# Reading a nanobody interface on Helicobacter pylori RelE

A lone tyrosine stands out at this site on the addiction module toxin RelE from Helicobacter pylori. It sits on a helix, in a patch that mixes aliphatic and charged side chains and takes in the N-terminal strand.

Target sequence: MLMIETSKKFDKDLKILVKNGFDLKLLYKVVENLAKEQPLAPKYKDHPLKGALKDFRECHLKPDLLLVYQIKKQENTLFLVRLGSHSELF

Starting nanobody (VHH): QVQLVESGGGMVQPGGSLRLSCAASGFINLLSVMSWVRRAPGKGPEWVSYIEVLLGRTIYADSVKGRFTISRDNAKNTLYLQMNSLKPEDTALYYCARDLIFAPHRPDYWGQGTQVTVSS

This is the structural model for those sequences.
Amino acid sequence: MLMIETSKKFDKDLKILVKNGFDLKLLYKVVENLAKEQPLAPKYKDHPLKGALKDFRECHLKPDLLLVYQIKKQENTLFLVRLGSHSELF
Amino acid sequence: QVQLVESGGGMVQPGGSLRLSCAASGFINLLSVMSWVRRAPGKGPEWVSYIEVLLGRTIYADSVKGRFTISRDNAKNTLYLQMNSLKPEDTALYYCARDLIFAPHRPDYWGQGTQVTVSS
Repeated sequence: MLMIETSKKFDKDLKILVKNGFDLKLLYKVVENLAKEQPLAPKYKDHPLKGALKDFRECHLKPDLLLVYQIKKQENTLFLVRLGSHSELF
Repeated sequence: QVQLVESGGGMVQPGGSLRLSCAASGFINLLSVMSWVRRAPGKGPEWVSYIEVLLGRTIYADSVKGRFTISRDNAKNTLYLQMNSLKPEDTALYYCARDLIFAPHRPDYWGQGTQVTVSS
């Protein structure tokens, strides 16, 4: 099971969502699967990002709620980068 | 990386009180659970208490409920354990640990421990 680390910006993203009633179970289910290196169900549309973000991946907790993350294999780490809508993140 | 350093242990008579501190260096993220774990002589580890960083929810082992209080000071990045009505069976090496919020009892960071001794 990978270690889980977050960016400071991810924590700010999460705090805002929780204040607005976000269901933490959605995040926990996806993060647990990622940390166990298990494939996500197709509905999460997990895929690599491109260009300057080529070392990162994103998946969809909801149609317009994205988790941006990175697997740092050398460090045995799942790094959570951002959590939010397309317009908030891009 | 996270480093955890405990302090505040010592000798105290039964019925006394102590306050343990755990100073964290490095980033303790919101998905963290901070824990106090004790190891009594000849025994394995016991999770005494933990606190969720995000929601502030606390859990206590039955053996310490009503006597111990866990808290965290976000500004000082410091975890506390207030221990009241101490008993000889509370004698142990007390560790601070960082767990995952959905995988308790799997710490990825540990302190070196602080000794608490309760004797008459």

The binding verdicts here were computed from predicted structures; nothing was measured. Each variant was built on the reference, meaning the best design so far, and compared with it. Residues belong to the nanobody unless marked as the target's.

## 1. L55W and L100F

L55 in CDR2 rested against target L24, and L100 in CDR3 against target I4. For this variant, the predicted strength of binding shrank. No reliable pose emerged, and the start remained the reference. One or both rings may have been too bulky for a leucine's place.

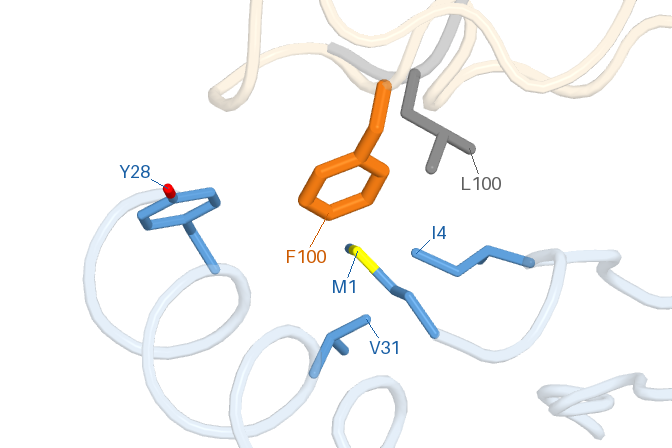
L100F beside target I4, Y28 and V31, with the old side chain gray, the new one orange and target residues blue. Throughout, dashed lines are the polar contacts of just the one model drawn; a bond that most other predictions lack is treated as absent in the text.

## 2. L31F and D108L

L31 in CDR1 grazed target I4, T6, L14, L27, Y28 and L80, while D108 in CDR3 lay against target M3. Versus the reference, predicted binding was far weaker. The complex could not be placed with confidence. With so many neighbours, position 31 may have lacked room for a ring, though D108L could share the blame.

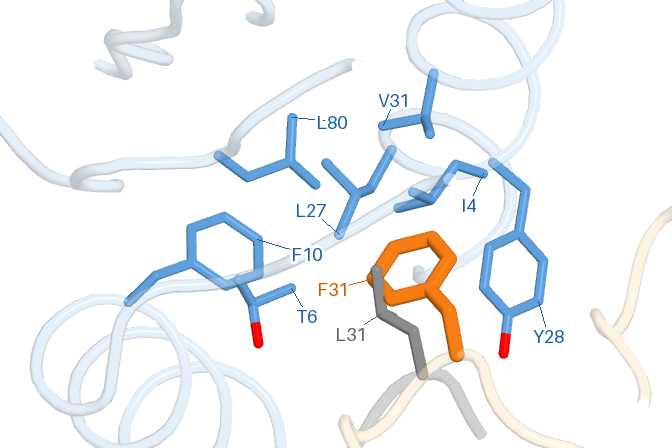
L31F among target I4, F10, L27, Y28 and L80.

## 3. L31Y and Y109V

The same lightly touching L31 became tyrosine, and Y109 in CDR3, which leaned on target M3, became valine. Think of this pair as a large predicted downgrade to binding. There was no dependable pose, but a hydroxyl in mostly greasy surroundings and a shorter reach toward target M3 were both plausible costs.

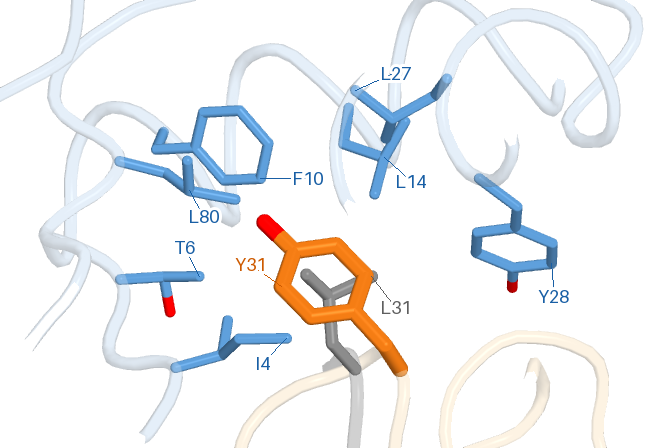
L31Y among target I4, L14, L27, Y28 and L80.

## 4. L55F and Y109L

L55 had contacted target L24, and Y109 target M3. What was modelled here appeared to impair binding, and gave no trustworthy geometry. Both replacements were hydrophobic, which suggested that shape mattered as well as greasiness.

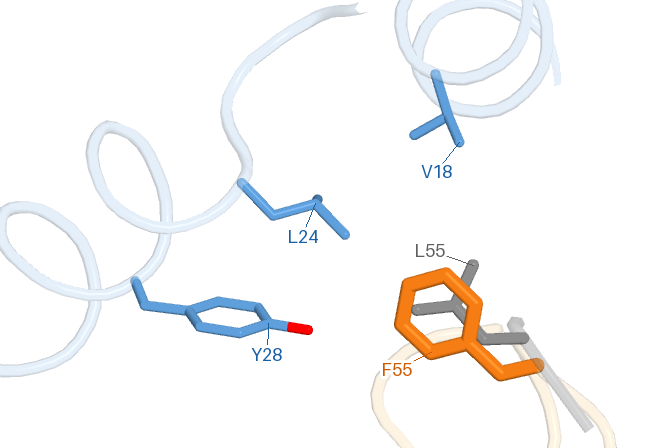
L55F near target V18, L24 and Y28.

## 5. L30R and F102W

L30 in CDR1 sat against target D11 and hydrogen-bonded to it through the backbone; F102 in CDR3 covered target M1, I4, Y28 and V31. Predicted binding strength fell, with no convincing pose. Arginine might seem a natural partner for aspartate, but a backbone bond needs no charged side chain, and nearby target lysines may have repelled it.

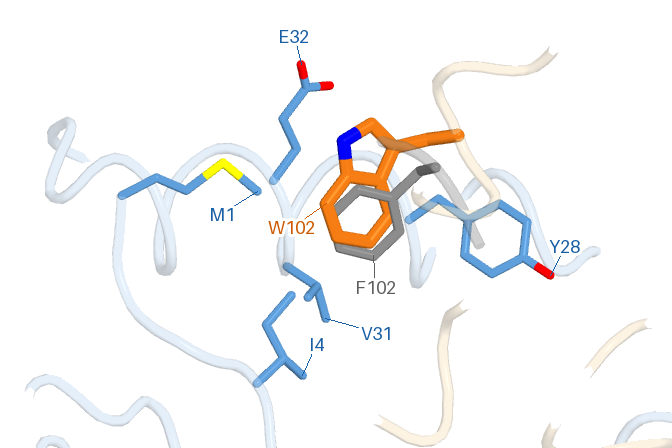
F102W beside target M1, I4, Y28 and V31.

## 6. N29H and D99S

N29 in CDR1 touched target T6, whereas D99 in CDR3 had no steady target contact. Against the reference, the prediction was stronger binding, and both mutations were carried forward.

H29 hydrogen-bonded to the backbone of target I4 and lay along target E5 and T6. Histidine offers a flat face and hydrogen-bonding nitrogens, which plausibly suited a strand with a free backbone group. S99 still made no steady contact, although removing that charge could have helped indirectly.

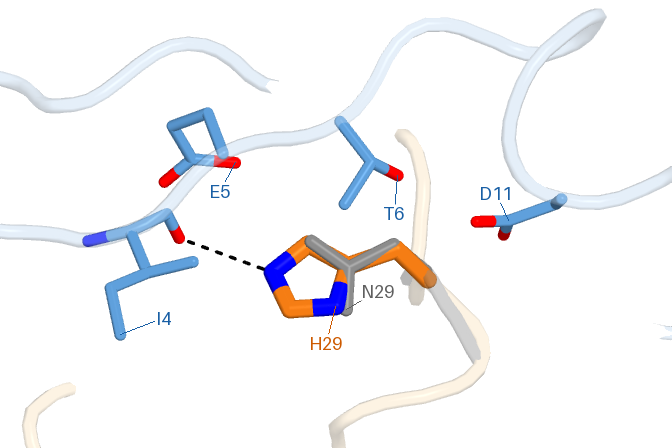
N29H alongside target I4, E5 and T6.

## 7. F27L and L31V

F27 in CDR1 lay against target K8, and L31 skimmed the mostly hydrophobic cluster around target L27. These mutations amounted to a major downgrade in predicted binding. No reliable pose was obtained. Both side chains got smaller, so lost reach was a reasonable guess, as was a loop disturbed by valine's branching.

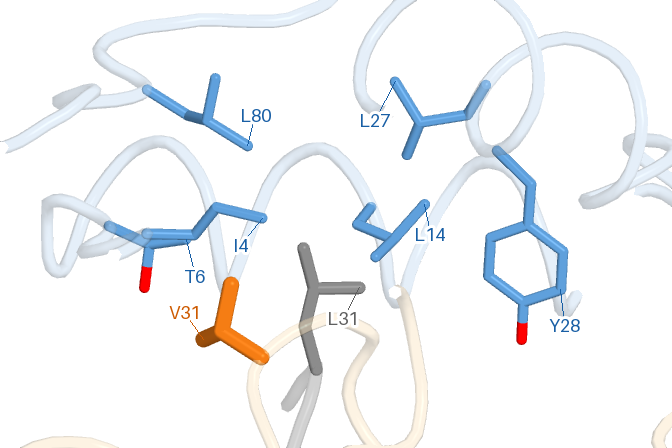
L31V among target I4, L14, L27, Y28 and L80.

## 8. I101Y and F102V

I101 in CDR3 pressed on target Y28, and F102 on target I4, Y28 and V31. In the model, this pair appeared to impair binding.

Y101 kept the contact with target Y28, but V102 only brushed target M1 and I4. Valine was probably too short to reach the helix, and a contact regained between D108 and target M3 did not make up the difference.

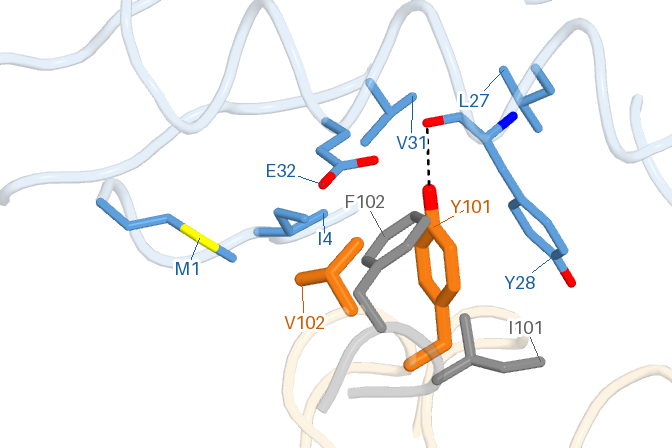
F102V and I101Y facing target I4, Y28 and V31.

## 9. R98K and F102W

R98 in CDR3 only just reached target E5, while F102 spanned target I4, Y28 and V31. For this variant, predicted binding strength held about level, and the reference stayed.

W102 kept the same partners, suggesting room for a larger ring. K98 had no steady contact, D108 picked up target M3, and L55 lost target L24, so gains and losses may have cancelled.

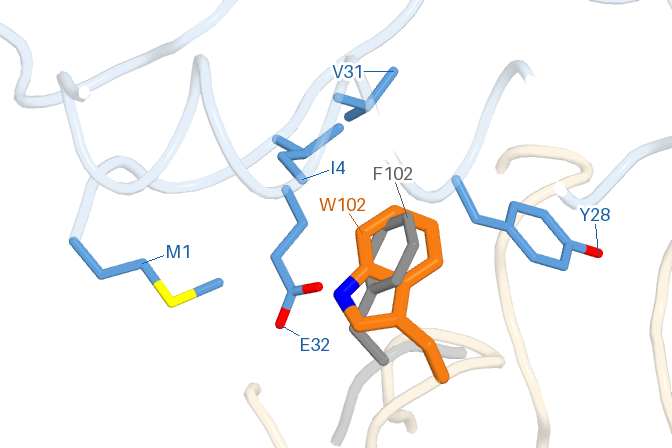
F102W against target I4, Y28 and V31.

## 10. H29Y and Y109D

H29 held the hydrogen bond to the target I4 backbone, and Y109 lightly touched target M3 and E5. Compared with the reference, computed binding was far weaker. The pose was uncertain. Tyrosine may have been too long to reproduce histidine's bond, and D109 may have been repelled by target E5.

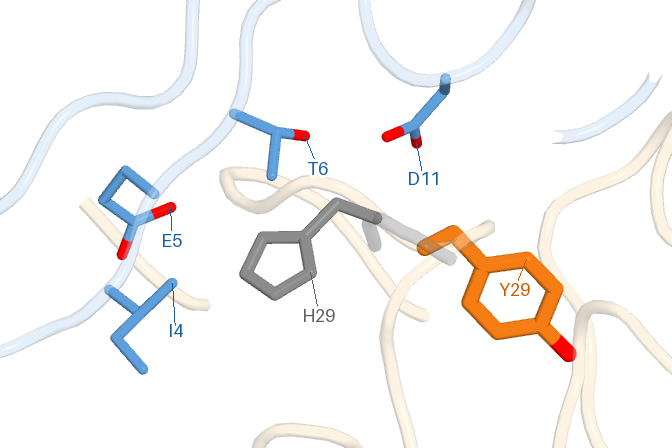
H29Y laid onto the earlier design's pose, near target I4, E5 and T6.

## 11. H29P and I101L

H29 ran along target I4, E5 and T6, and I101 met target Y28. Count this as a steep predicted downgrade to binding, with no credible pose. Proline cannot donate a hydrogen bond and restricts the backbone, either of which could have undone the strand contact.

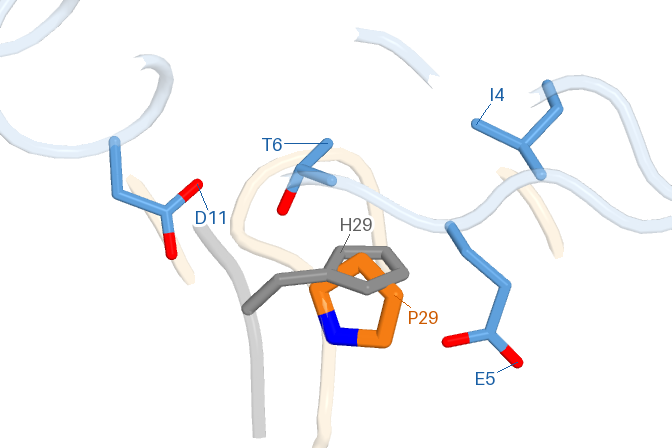
H29P beside target I4, E5 and T6.

## 12. H29N and I101L

Here the strand-bonded H29 returned to asparagine, and I101, on target Y28, again became leucine. The modelled pair appeared to impair binding severely, leaving no reliable pose. Asparagine had not made histidine's bond in the start, which offered one explanation. However, I101L was common to this variant and the previous one, so that conservative-looking swap was also suspect.

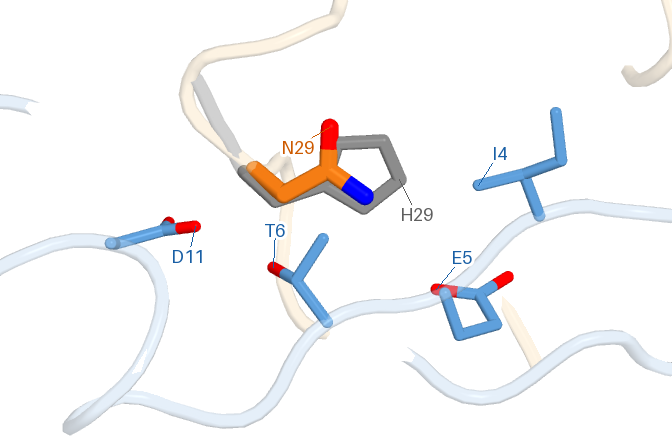
H29N beside target I4, E5 and T6.

## 13. M34L and F102L

M34 in CDR1 had no steady target contact; F102 sat on target I4, Y28 and V31. For this variant, the predicted strength of binding grew, and it became the reference.

L102 kept target Y28 and V31 and traded target I4 for E32. Leucine reaches further than valine and is less bulky than an aromatic ring, so it may have nestled better against the helix. L34 made no steady contact, but an effect within the nanobody could not be excluded.

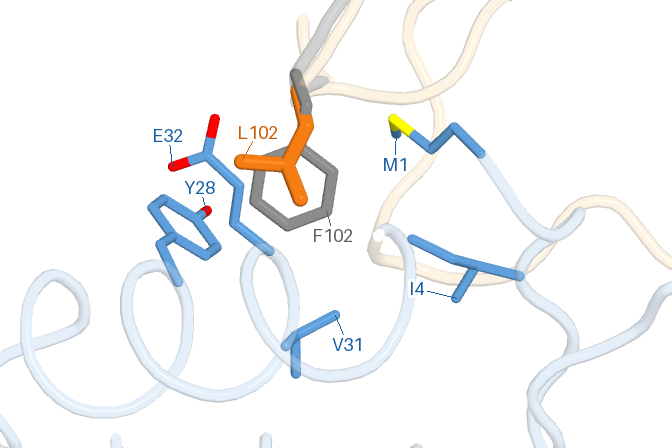
F102L against target Y28, V31 and E32.

## 14. F27K and L54Y

F27 rested on target K8, and L54 in CDR2 on target L14, V18 and L24. Next to the reference, predicted binding was much weaker. No dependable complex emerged. Placing lysine beside lysine and crowding an aliphatic patch with tyrosine were both plausible penalties.

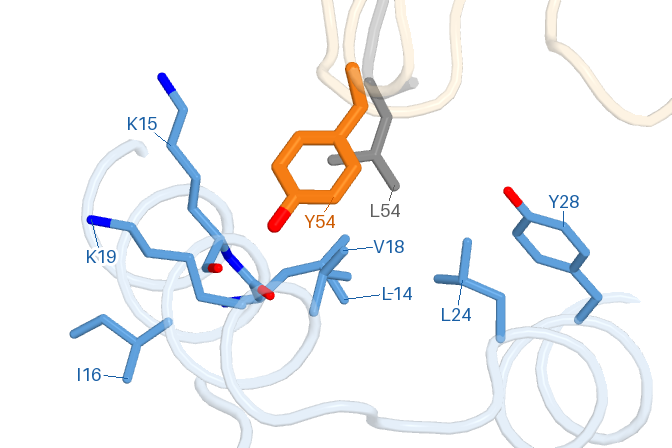
L54Y laid onto the earlier design's pose, near target L14, V18 and L24.

## 15. V33I and L102F

V33 in CDR1 lacked a steady target partner, while L102 contacted target Y28, V31 and E32. This pair was a predicted downgrade to binding.

F102 kept those partners and added target I4, and I33 made no steady contact, so the contacts did not explain the loss. The result was consistent with a preference for leucine at 102, without isolating it.

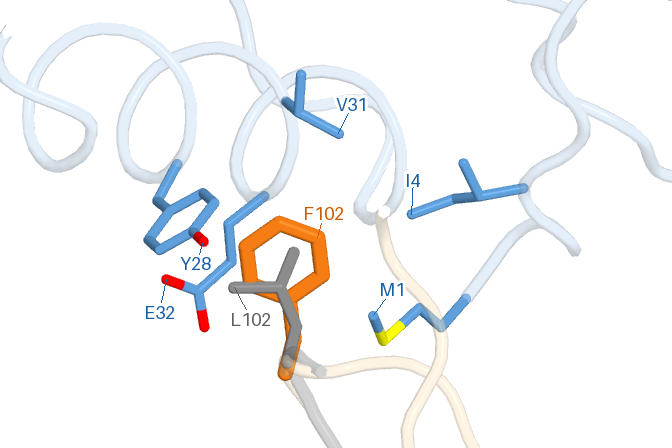
L102F against target I4, Y28, V31 and E32.

## 16. L54Y and R98S

L54 occupied the patch of target L14, V18 and L24, and R98 grazed target E5. As modelled, the mutations appeared to impair binding greatly, and the pose was unresolved. Another large loss involving L54Y pointed toward a poor fit there, though removing a positive charge near target E5 may also have hurt.

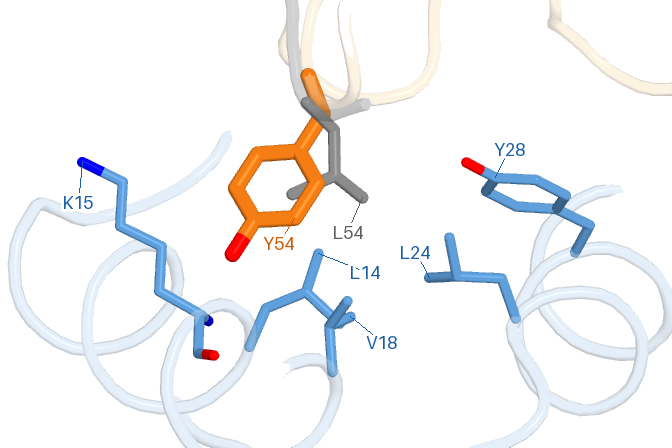
L54Y near target L14, V18 and L24.

## 17. H29P and L100P

Both original residues met target I4, H29 by its hydrogen bond and L100 by nonpolar contact. Predicted binding strength shrank sharply. Without a trustworthy pose, the likeliest reading was that the prolines removed the bond and distorted the loops facing the strand.

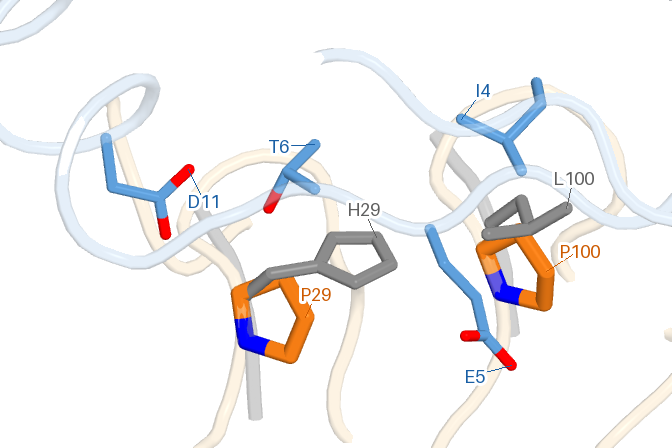
H29P and L100P near target I4, E5 and T6.

## 18. L100S and D108W

L100 lay against target I4, and D108 made only glancing contact with target M3. Versus the reference, predicted binding was stronger, and both mutations were kept.

S100 merely brushed target I4, but W108 covered target M3 and I4. Elsewhere, H29 gained packing against target I4, L102 against target M1 and Y109 against target M3, while L54 lost target V18. A broad indole probably suited these nonpolar strand residues better than a carboxylate, and serine may have made room for it. Neither mutation was tested alone.

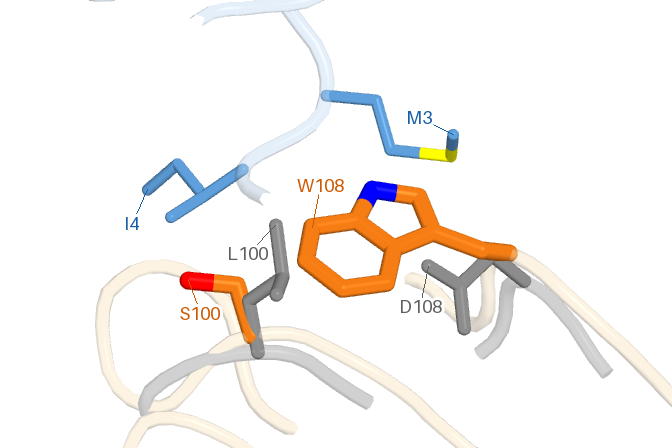
D108W and L100S beside target M3 and I4.

## The best design and what the target wants

Variant 18 was the best overall, carrying N29H, M34L, D99S, L100S, F102L and D108W. Its predicted binding ranked far above the start's, with moderate confidence in the modelled interface.

Final sequence: QVQLVESGGGMVQPGGSLRLSCAASGFIHLLSVLSWVRRAPGKGPEWVSYIEVLLGRTIYADSVKGRFTISRDNAKNTLYLQMNSLKPEDTALYYCARSSILAPHRPWYWGQGTQVTVSS

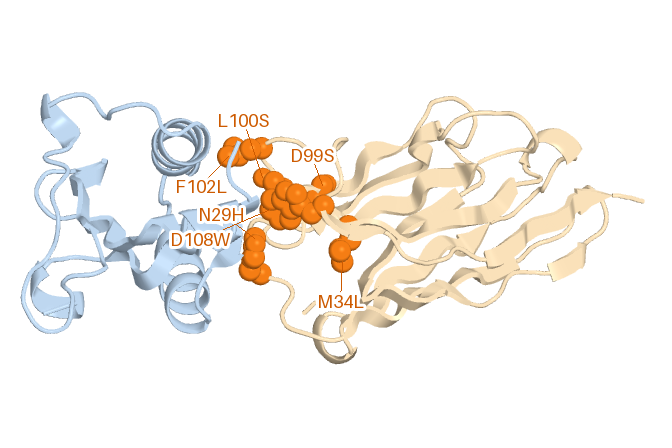
The whole final complex, with the target pale blue, the nanobody pale orange and side chains that differ from the start as orange spheres.

Along the target's N-terminal strand, the predictions favored histidine at 29 for bonding to the target I4 backbone, and aromatics at 108 and 109 over target M3. R98 added a salt bridge to target E5 in the final model.

On the helices, they favored mostly medium-sized aliphatic side chains: I101 and L102 around target Y28, L54 and L55 around target L24, and L30 with its backbone bond to target D11. F27 supplied a ring against target K8.

As for what to avoid, every variant that replaced H29 or L31 fared far worse, even though L31 touched the target only lightly. The predictions also disfavored variants with aromatics at 54 or 55, valine at 102, or no ring at 27 or 109. Since all mutations came in pairs, these single-position preferences remain inferences.